Engineer: The target is a Toprim domain-containing protein from Candidatus Hadarchaeia.

Target sequence: MLTDEALEQIGELLSELNRLASDGVPIIVEGKADEKALKVLGISGCFRRISNGNTLLNFVEGLSGMREIIILTDFDKAGDELARFIIKHAKRLGVEPITEFRDRLKPLVRRSVKDVEGLATFLQRERKR

Starting minibinder: DEDDEVKEARAFYAIDDGKKLLLQFLIVKKEDGSLRPLALGIIDLDDEDKKYTKYDDENVTVAIDEKNKTVTVNGKVYKYEKEQTYILQ

A model of the two together, with the target as the first chain:
């Protein structure tokens, strides 16, 4: 179970995430279920899915021309490696990777949630307790 | 240090039992020639949402046979027709 302090911190992070997303900053997620979960949490805006029918290289090359991107891959080891890969390639393209949301959410929830998809359900349960 | 490892993004377009698949790997090639997967998923290209199957990187085995154009994941062999390799330096 999360403390009330942790729940407040998560709420503040989601609010700031939504502000950036509403300003047009794309959110990078692994799949469509992650996008749907974030929408359930009230996050709107532009999403880019790694699982999109194209290769990972084609995905990162498609980031060219963006000013900033928000990295929200899953909170597991594979998600860490995908994040590192995208960050490195984005920097080569002159795209600023925003990692603070993933970096701050992960330690607050990783004991209960391994992916972005599960985040909505988990937080709904914690809020009802 | 994981930041010093040479990472490869590998993609394989395969047909398995009539389904079009994209096998997508982020891997490290070890000194003994074996592959260490960092991230691995299989995307159903026929699916509207491009649903993917994600594999546990600690228990998954991956072998690539470029001569025979196969990728083996946990003992299951996928024959591919197209592939892409990108090396992030």
């Amino acid at each position: 179970m999360l403390t009330d302090e942790a729940l407040e911190q998560i709420g503040e992070l989601l609010s700031e995430l939504n502000r950036l997303a509403s300003d047009g900053v794309p959110i990078i997620v692994e799949g469509k279920a992650d996008e749907k979960a974030l929408k359930v949490l009230g996050i709107s805006g532009c999403f880019r899915r790694i699982s999109n029918g194209n290769t990972l290289l084609n995905f990162v090359e498609g980031l060219s021309g963006m000013r900033e991107i928000i990295i929200l891959t899953d909170f597991d080891k594979a998600g860490d490696e995908l994040a590192r890969f995208i960050i490195k390639h984005a920097k080569r393209l002159g795209v600023e990777p925003i990692t603070e949301f993933r970096d701050r959410l992960k330690p607050l929830v990783r004991r209960s949630v391994k992916d972005v998809e599960g985040l909505a359900t988990f937080l709904q349960r914690e809020r009802k307790r | 240090d994981e930041d010093d490892e040479v990472k490869e993004a590998r993609a394989f377009y395969a047909i398995d039992d009539g389904k079009k698949l994209l096998l997508q790997f982020l891997i490290v090639k070890k000194e003994d020639g074996s592959l260490r997967p960092l991230a691995l998923g299989i995307i159903d290209l026929d699916d509207e949402d491009k649903k993917y199957t994600k594999y546990d990187d600690e228990n998954v085995t991956v072998a690539i046979d470029e001569k025979n154009k196969t990728v083996t994941v946990n003992g299951k062999v996928y024959k591919y027709e197209k592939e892409q390799t990108y090396i992030l330096q």

Analyst: All structures and binding outcomes here are computer predictions, not measurements.

Engineer: The first mutant changes the binder's leucine 22 to phenylalanine, leucine 26 to tyrosine and glutamine 89 to isoleucine. What happens?

Analyst: It comes out far behind the starting baseline in the prediction, with no reliable placement. The two leucines, on strand 2, originally lie against the target's Asn54, Thr55, Glu81 and Phe85. Aromatic rings may crowd those spots.

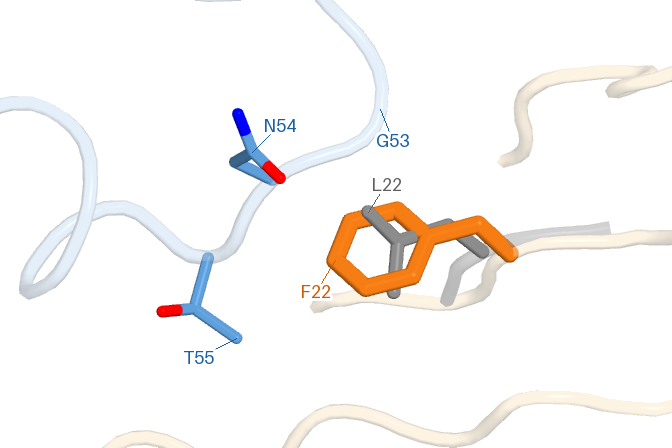
Binder leucine 22 to phenylalanine near target Gly53, Asn54 and Thr55, with the old side chain gray, the new orange and the target blue. Dashes in these pictures mark polar contacts in a single prediction; some don't hold up in repeat predictions, and the text doesn't count them.

Engineer: What about glutamine 24 to threonine, glutamate 58 to tyrosine and leucine 88 to glutamine?

Analyst: Predicted binding is sharply reduced, and docking is uncertain. At stake are Gln24's hydrogen bond to the target's Leu56 backbone, Glu58's salt bridge to target Lys77 and Leu88's contact with target Phe85. Their contributions can't be separated.

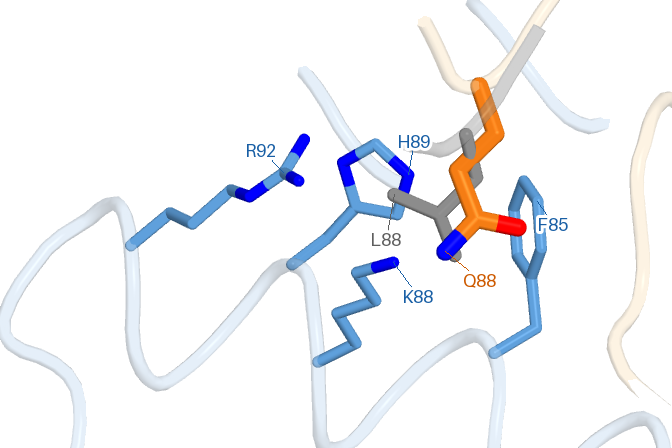
Binder leucine 88 to glutamine near target Phe85, Lys88 and Arg92.

Engineer: And leucine 22 to isoleucine, leucine 45 to phenylalanine and tyrosine 52 to phenylalanine?

Analyst: The calculation strongly disfavors it and finds no dependable arrangement. Phe52 lacks the hydroxyl for bonding to the target's Glu30, while the other changes reshape side chains facing the target's Gly53 to Thr55 loop. Any of them could matter.

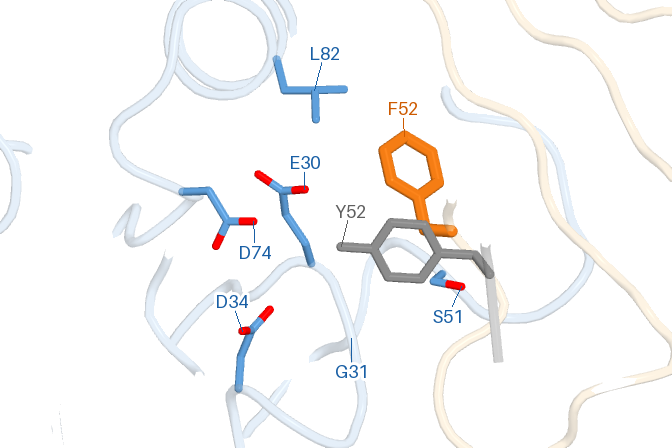
Binder tyrosine 52 to phenylalanine near target Glu30 and Ser51.

Engineer: Next, glutamate 2 to isoleucine, leucine 88 to phenylalanine and glutamine 89 to histidine?

Analyst: Predicted binding is greatly reduced. The binder's tail keeps touching the target's Phe85 but releases its Lys88 and Arg92. Binder Lys7 also loses its salt bridge to target Glu81, suggesting a disturbance along that helix.

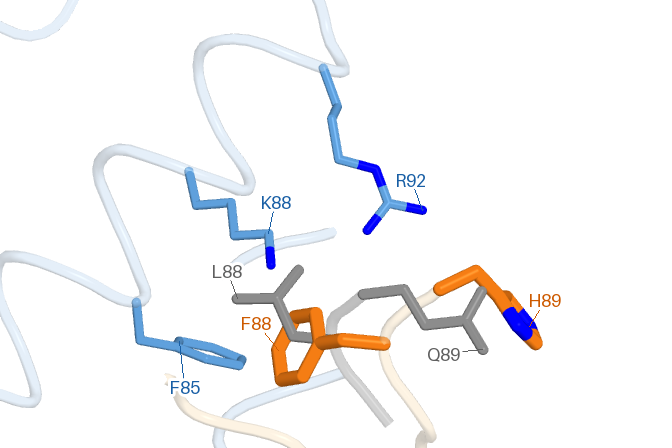
Binder leucine 88 to phenylalanine and glutamine 89 to histidine near target Phe85, Lys88 and Arg92.

Engineer: How about alanine 39 to glycine, leucine 45 to isoleucine, aspartate 57 to glutamate and leucine 88 to methionine?

Analyst: This mutant comes out behind. On strand 3, Ala39's methyl nestles against the target's Ala78 and Leu82, whereas glycine only grazes Ala78. Ile45 also loosens contact with target Gly53. Glu57 reaches target Lys77, apparently without compensating.

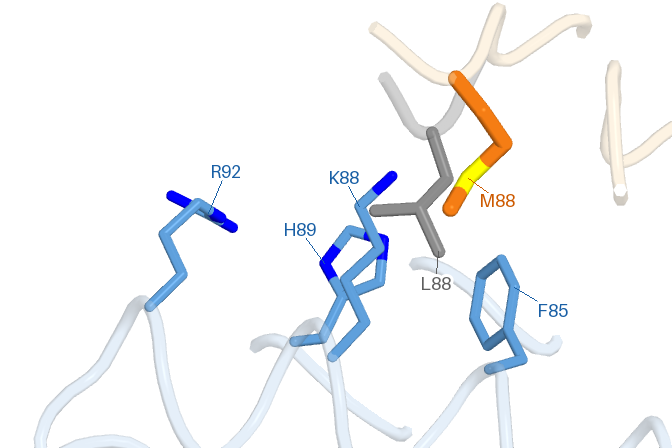
Binder leucine 88 to methionine near target Phe85, Lys88 and Arg92.

Engineer: Glutamine 24 to aspartate, leucine 26 to isoleucine, aspartate 49 to asparagine and glutamate 58 to aspartate?

Analyst: Predicted binding is essentially unchanged, so the baseline stays. Asp24 preserves the bond to the target's Leu56 backbone, and Asp58 the bridge to its Lys77. Ile26 finds the target's hydrophobic Leu56 and Leu82, perhaps offsetting lost contacts with target Lys32 and Glu30.

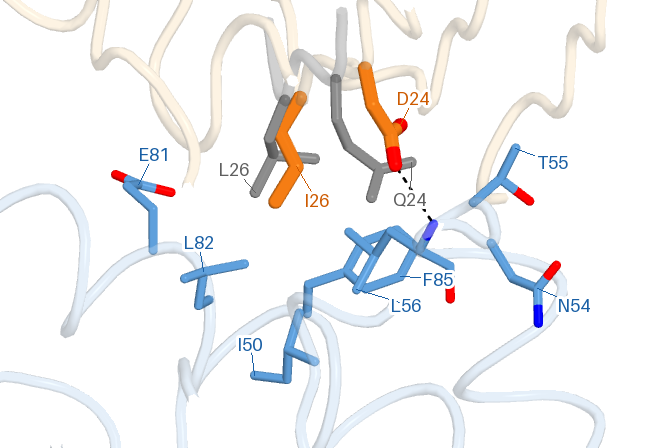
Binder leucine 26 to isoleucine and glutamine 24 to aspartate near target Thr55, Leu56, Leu82 and Phe85.

Engineer: Then leucine 38 to phenylalanine, alanine 39 to glycine and tyrosine 86 to histidine?

Analyst: The calculation disfavors it. On strand 7, Tyr86 covers the target's Leu57, Phe85 and His89, hydrogen-bonding to the last; the smaller histidine retains only Leu57. Gly39 again gives up target Leu82. Those losses probably outweigh Phe38's added contact with target Lys77.

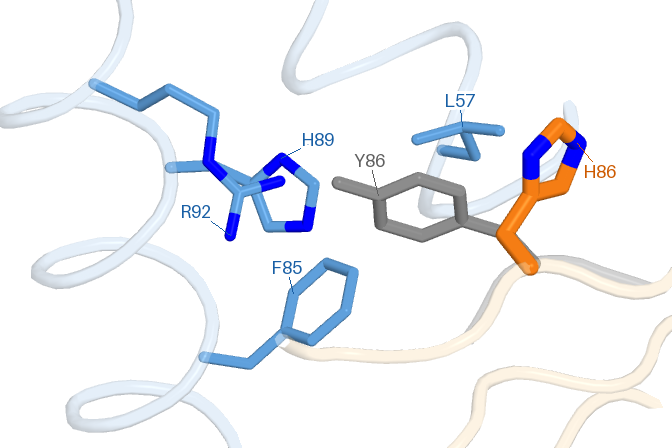
Binder tyrosine 86 to histidine near target Leu57, Phe85 and His89.

Engineer: What of glutamate 2 to aspartate, lysine 20 to arginine, tyrosine 52 to glutamate and glutamate 58 to lysine?

Analyst: It falls far behind in the prediction. The loop charges look mismatched: Glu52 puts an acid beside the target's Glu30, replacing a hydrogen bond, and Lys58 cannot pair with the target's Lys77.

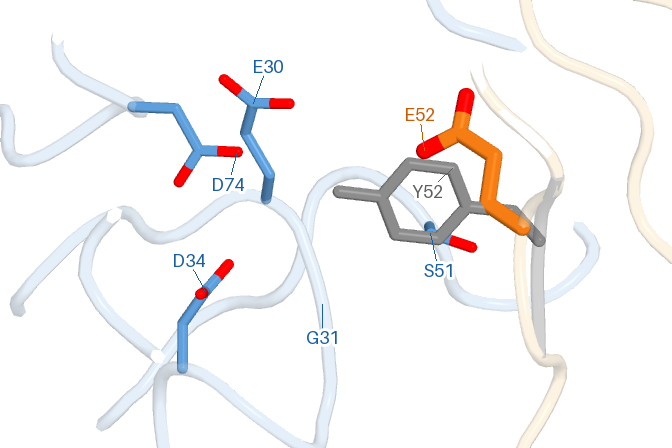
Binder tyrosine 52 to glutamate near target Glu30, Ser51 and Asp74.

Engineer: And aspartate 3 to arginine, aspartate 57 to tryptophan, glutamine 84 to glutamate and leucine 88 to arginine?

Analyst: Predicted binding is improved, making this the new baseline. Where Asp57 only brushed the target's Lys77, tryptophan rests on its Ala78. The binder shifts, bringing its Leu40 against target Leu56 and Leu82. Neither arginine holds a contact, and Glu84 loses a hydrogen bond to target Thr55, so hydrophobic burial may explain the gain.

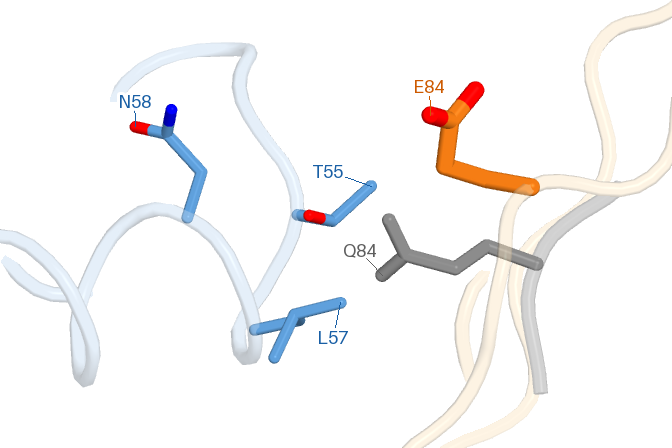
Binder glutamine 84 to glutamate near target Thr55, Leu57 and Asn58.

Engineer: From there, alanine 39 to phenylalanine, aspartate 49 to methionine, lysine 50 to glutamine and tyrosine 52 to lysine?

Analyst: It is heavily disfavored by the calculation, with no trustworthy docking. Phenylalanine may not fit Ala39's niche against the target's Ala78 and Leu82, though the loop meeting target Ser51 changes too.

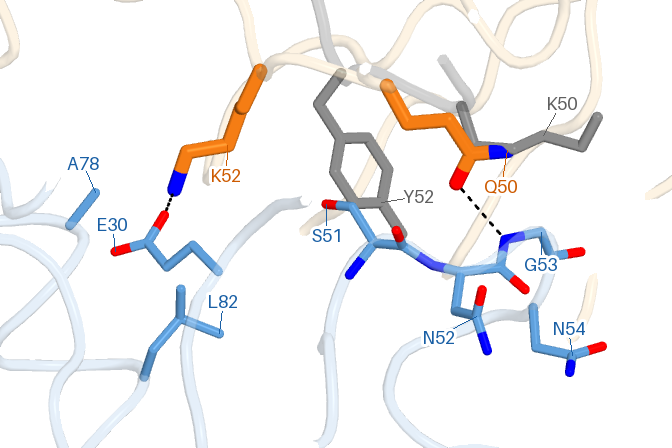
Binder lysine 50 to glutamine and tyrosine 52 to lysine near target Ser51, Asn52 and Gly53.

Engineer: Glutamate 2 to isoleucine, lysine 7 to glutamate, leucine 45 to lysine and isoleucine 87 to serine?

Analyst: Predicted binding is much reduced. The binder moves, losing salt bridges from Glu2 to target Arg84 and from Lys7 to target Glu81. In this baseline Ile87 covers the target's Leu57, Phe85 and His89, which small, polar serine abandons.

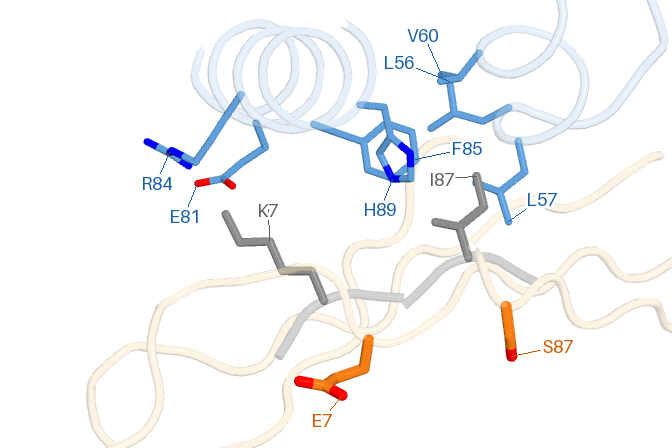
Binder isoleucine 87 to serine and lysine 7 to glutamate near target Leu57, Glu81, Phe85 and His89.

Engineer: Suppose isoleucine 87 to serine comes with isoleucine 43 to aspartate and tryptophan 57 to aspartate?

Analyst: That comes out far behind in the prediction, with a shifted pose. Ser87 again leaves the hydrophobic patch, and Asp57 sits near the target's like-charged Asp76. Asp43 hydrogen-bonds to target Ser51 and Gly53, seemingly too little in return.

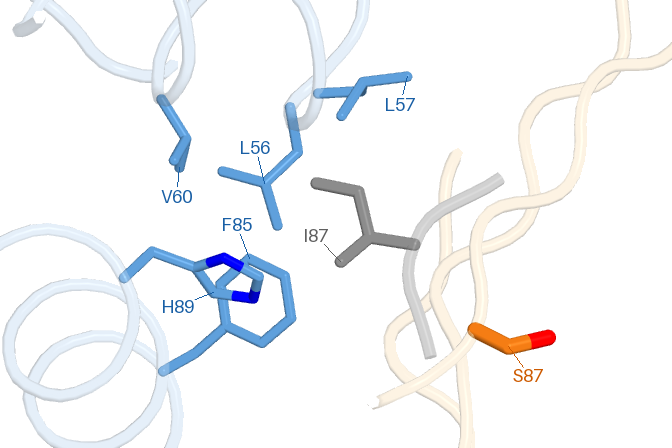
Binder isoleucine 87 to serine near target Leu57, Phe85 and His89.

Engineer: What about glutamate 2 to lysine, alanine 9 to glutamate and leucine 45 to phenylalanine?

Analyst: The calculation strongly disfavors this mutant and cannot place it reliably. Ala9, on strand 1, touches the target's Leu56, where glutamate might bury a charge. Lys2 also reverses the charge that paired with target Arg84.

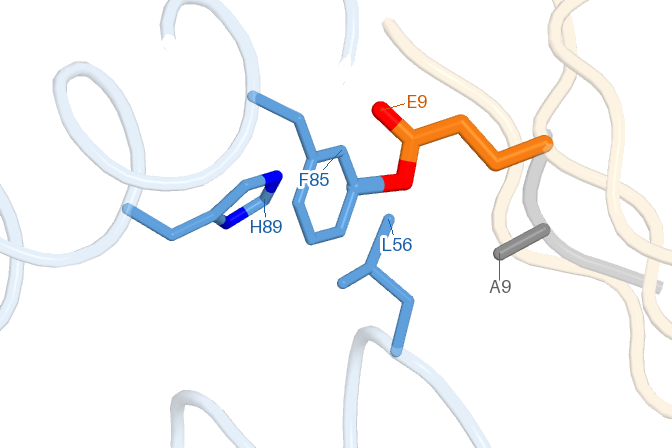
Binder alanine 9 to glutamate near target Leu56, Phe85 and His89.

Engineer: Glutamate 2 to tyrosine, alanine 39 to valine and tyrosine 52 to glutamine?

Analyst: Predicted binding is steeply reduced. Tyr2 trades a salt bridge with the target's Arg84 for contact with its Glu81. The binder shifts and Val39 loses target Ala78 and Leu82, so even modest branching may be too bulky.

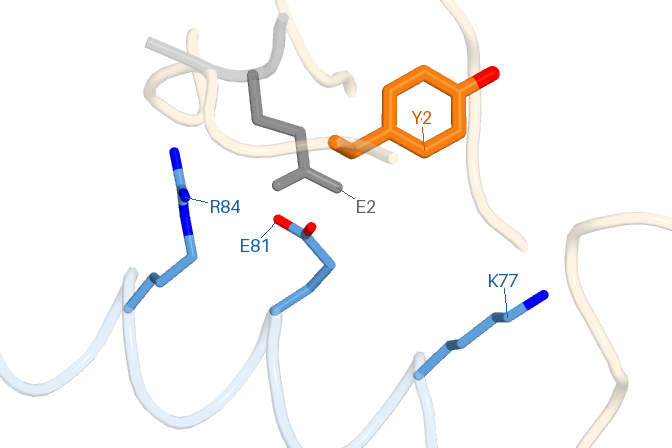
Binder glutamate 2 to tyrosine near target Lys77, Glu81 and Arg84.

Engineer: And tyrosine 13 to histidine, leucine 26 to tyrosine, isoleucine 43 to serine and glutamate 84 to tyrosine?

Analyst: It lands far behind in the prediction, without a credible pose. As in the first mutant, tyrosine may overfill Leu26's space against the target's Glu81 and Phe85, but neither case isolates it.

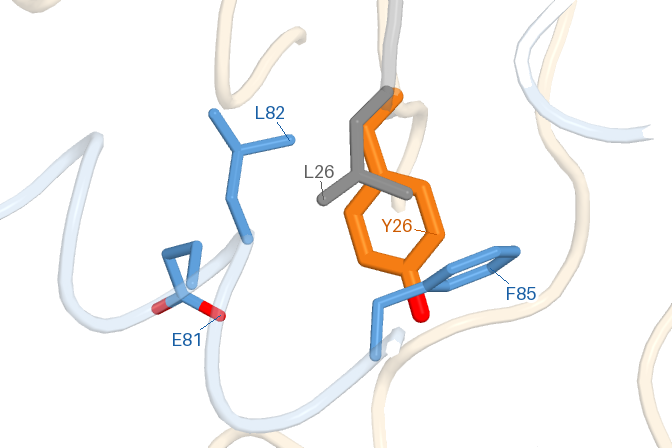
Binder leucine 26 to tyrosine, overlaid on the baseline's pose, near target Glu81, Leu82 and Phe85.

Engineer: How about lysine 50 to tyrosine, tyrosine 52 to valine and arginine 88 to tyrosine?

Analyst: It is favored by the calculation and becomes the baseline. Unlike the idle arginine, Tyr88 leans on the target's Phe85 and hydrogen-bonds to its Glu81, a plausible source of the gain. Tyr50 keeps the backbone bond to target Ser51. Val52 only skims that serine, while binder Lys54 regains its bridge to target Glu30.

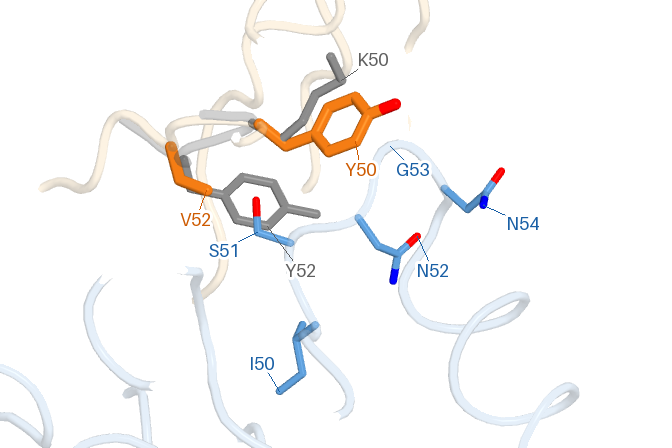
Binder lysine 50 to tyrosine and tyrosine 52 to valine near target Ser51, Asn52 and Gly53.

Engineer: Then tyrosine 13 to leucine, leucine 38 to valine, alanine 39 to valine and leucine 40 to histidine?

Analyst: Predicted binding is greatly reduced. Both valines lose their hold on the target's helix at Ala78, Glu81 and Leu82. The more polar His40 leaves target Leu56, and binder Lys7's salt bridge disappears, suggesting this stretch fits poorly.

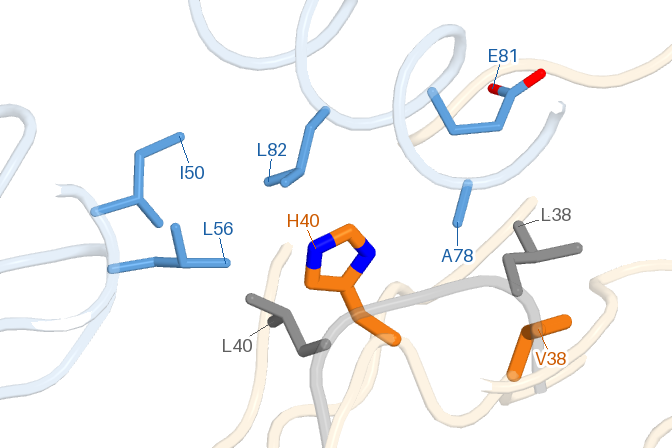
Binder leucine 40 to histidine and leucine 38 to valine near target Leu56, Ala78, Glu81 and Leu82.

Engineer: Which design is best overall?

Analyst: The one carrying Arg3, Tyr50, Val52, Trp57, Glu84 and Tyr88, which comes out far ahead of the start in the prediction.

Final sequence: DERDEVKEARAFYAIDDGKKLLLQFLIVKKEDGSLRPLALGIIDLDDEDYKVTKYDWENVTVAIDEKNKTVTVNGKVYKYEKEETYIYQ

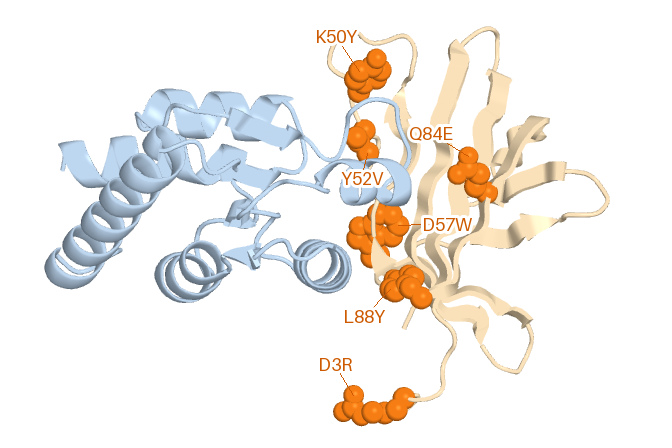
The final complex, with the target pale blue, the binder pale orange and changed side chains as orange spheres.

Engineer: So what does this target want?

Analyst: The predictions favor hydrophobic cover for the target's Leu56, Ala78 and Leu82, supplied by binder Leu26, Ala39, Leu40 and Trp57. Binder Tyr86 and Tyr88 suit the surface around target Phe85, offering rings and hydrogen bonds. Binder Gln24 and Tyr50 secure the target's Ser51 to Leu56 stretch through backbone bonds.

Favored charges are complementary: binder Lys7 with target Glu81, binder Lys54 with target Glu30 and Asp74, and binder Glu58 with target Lys77. Changes always come in groups, so individual blame is tentative, but the predictions suggest avoiding reversed salt bridges, an acid facing target Glu30, and, in the binder, tyrosine at 26, serine at 87 and replacements for Ala39.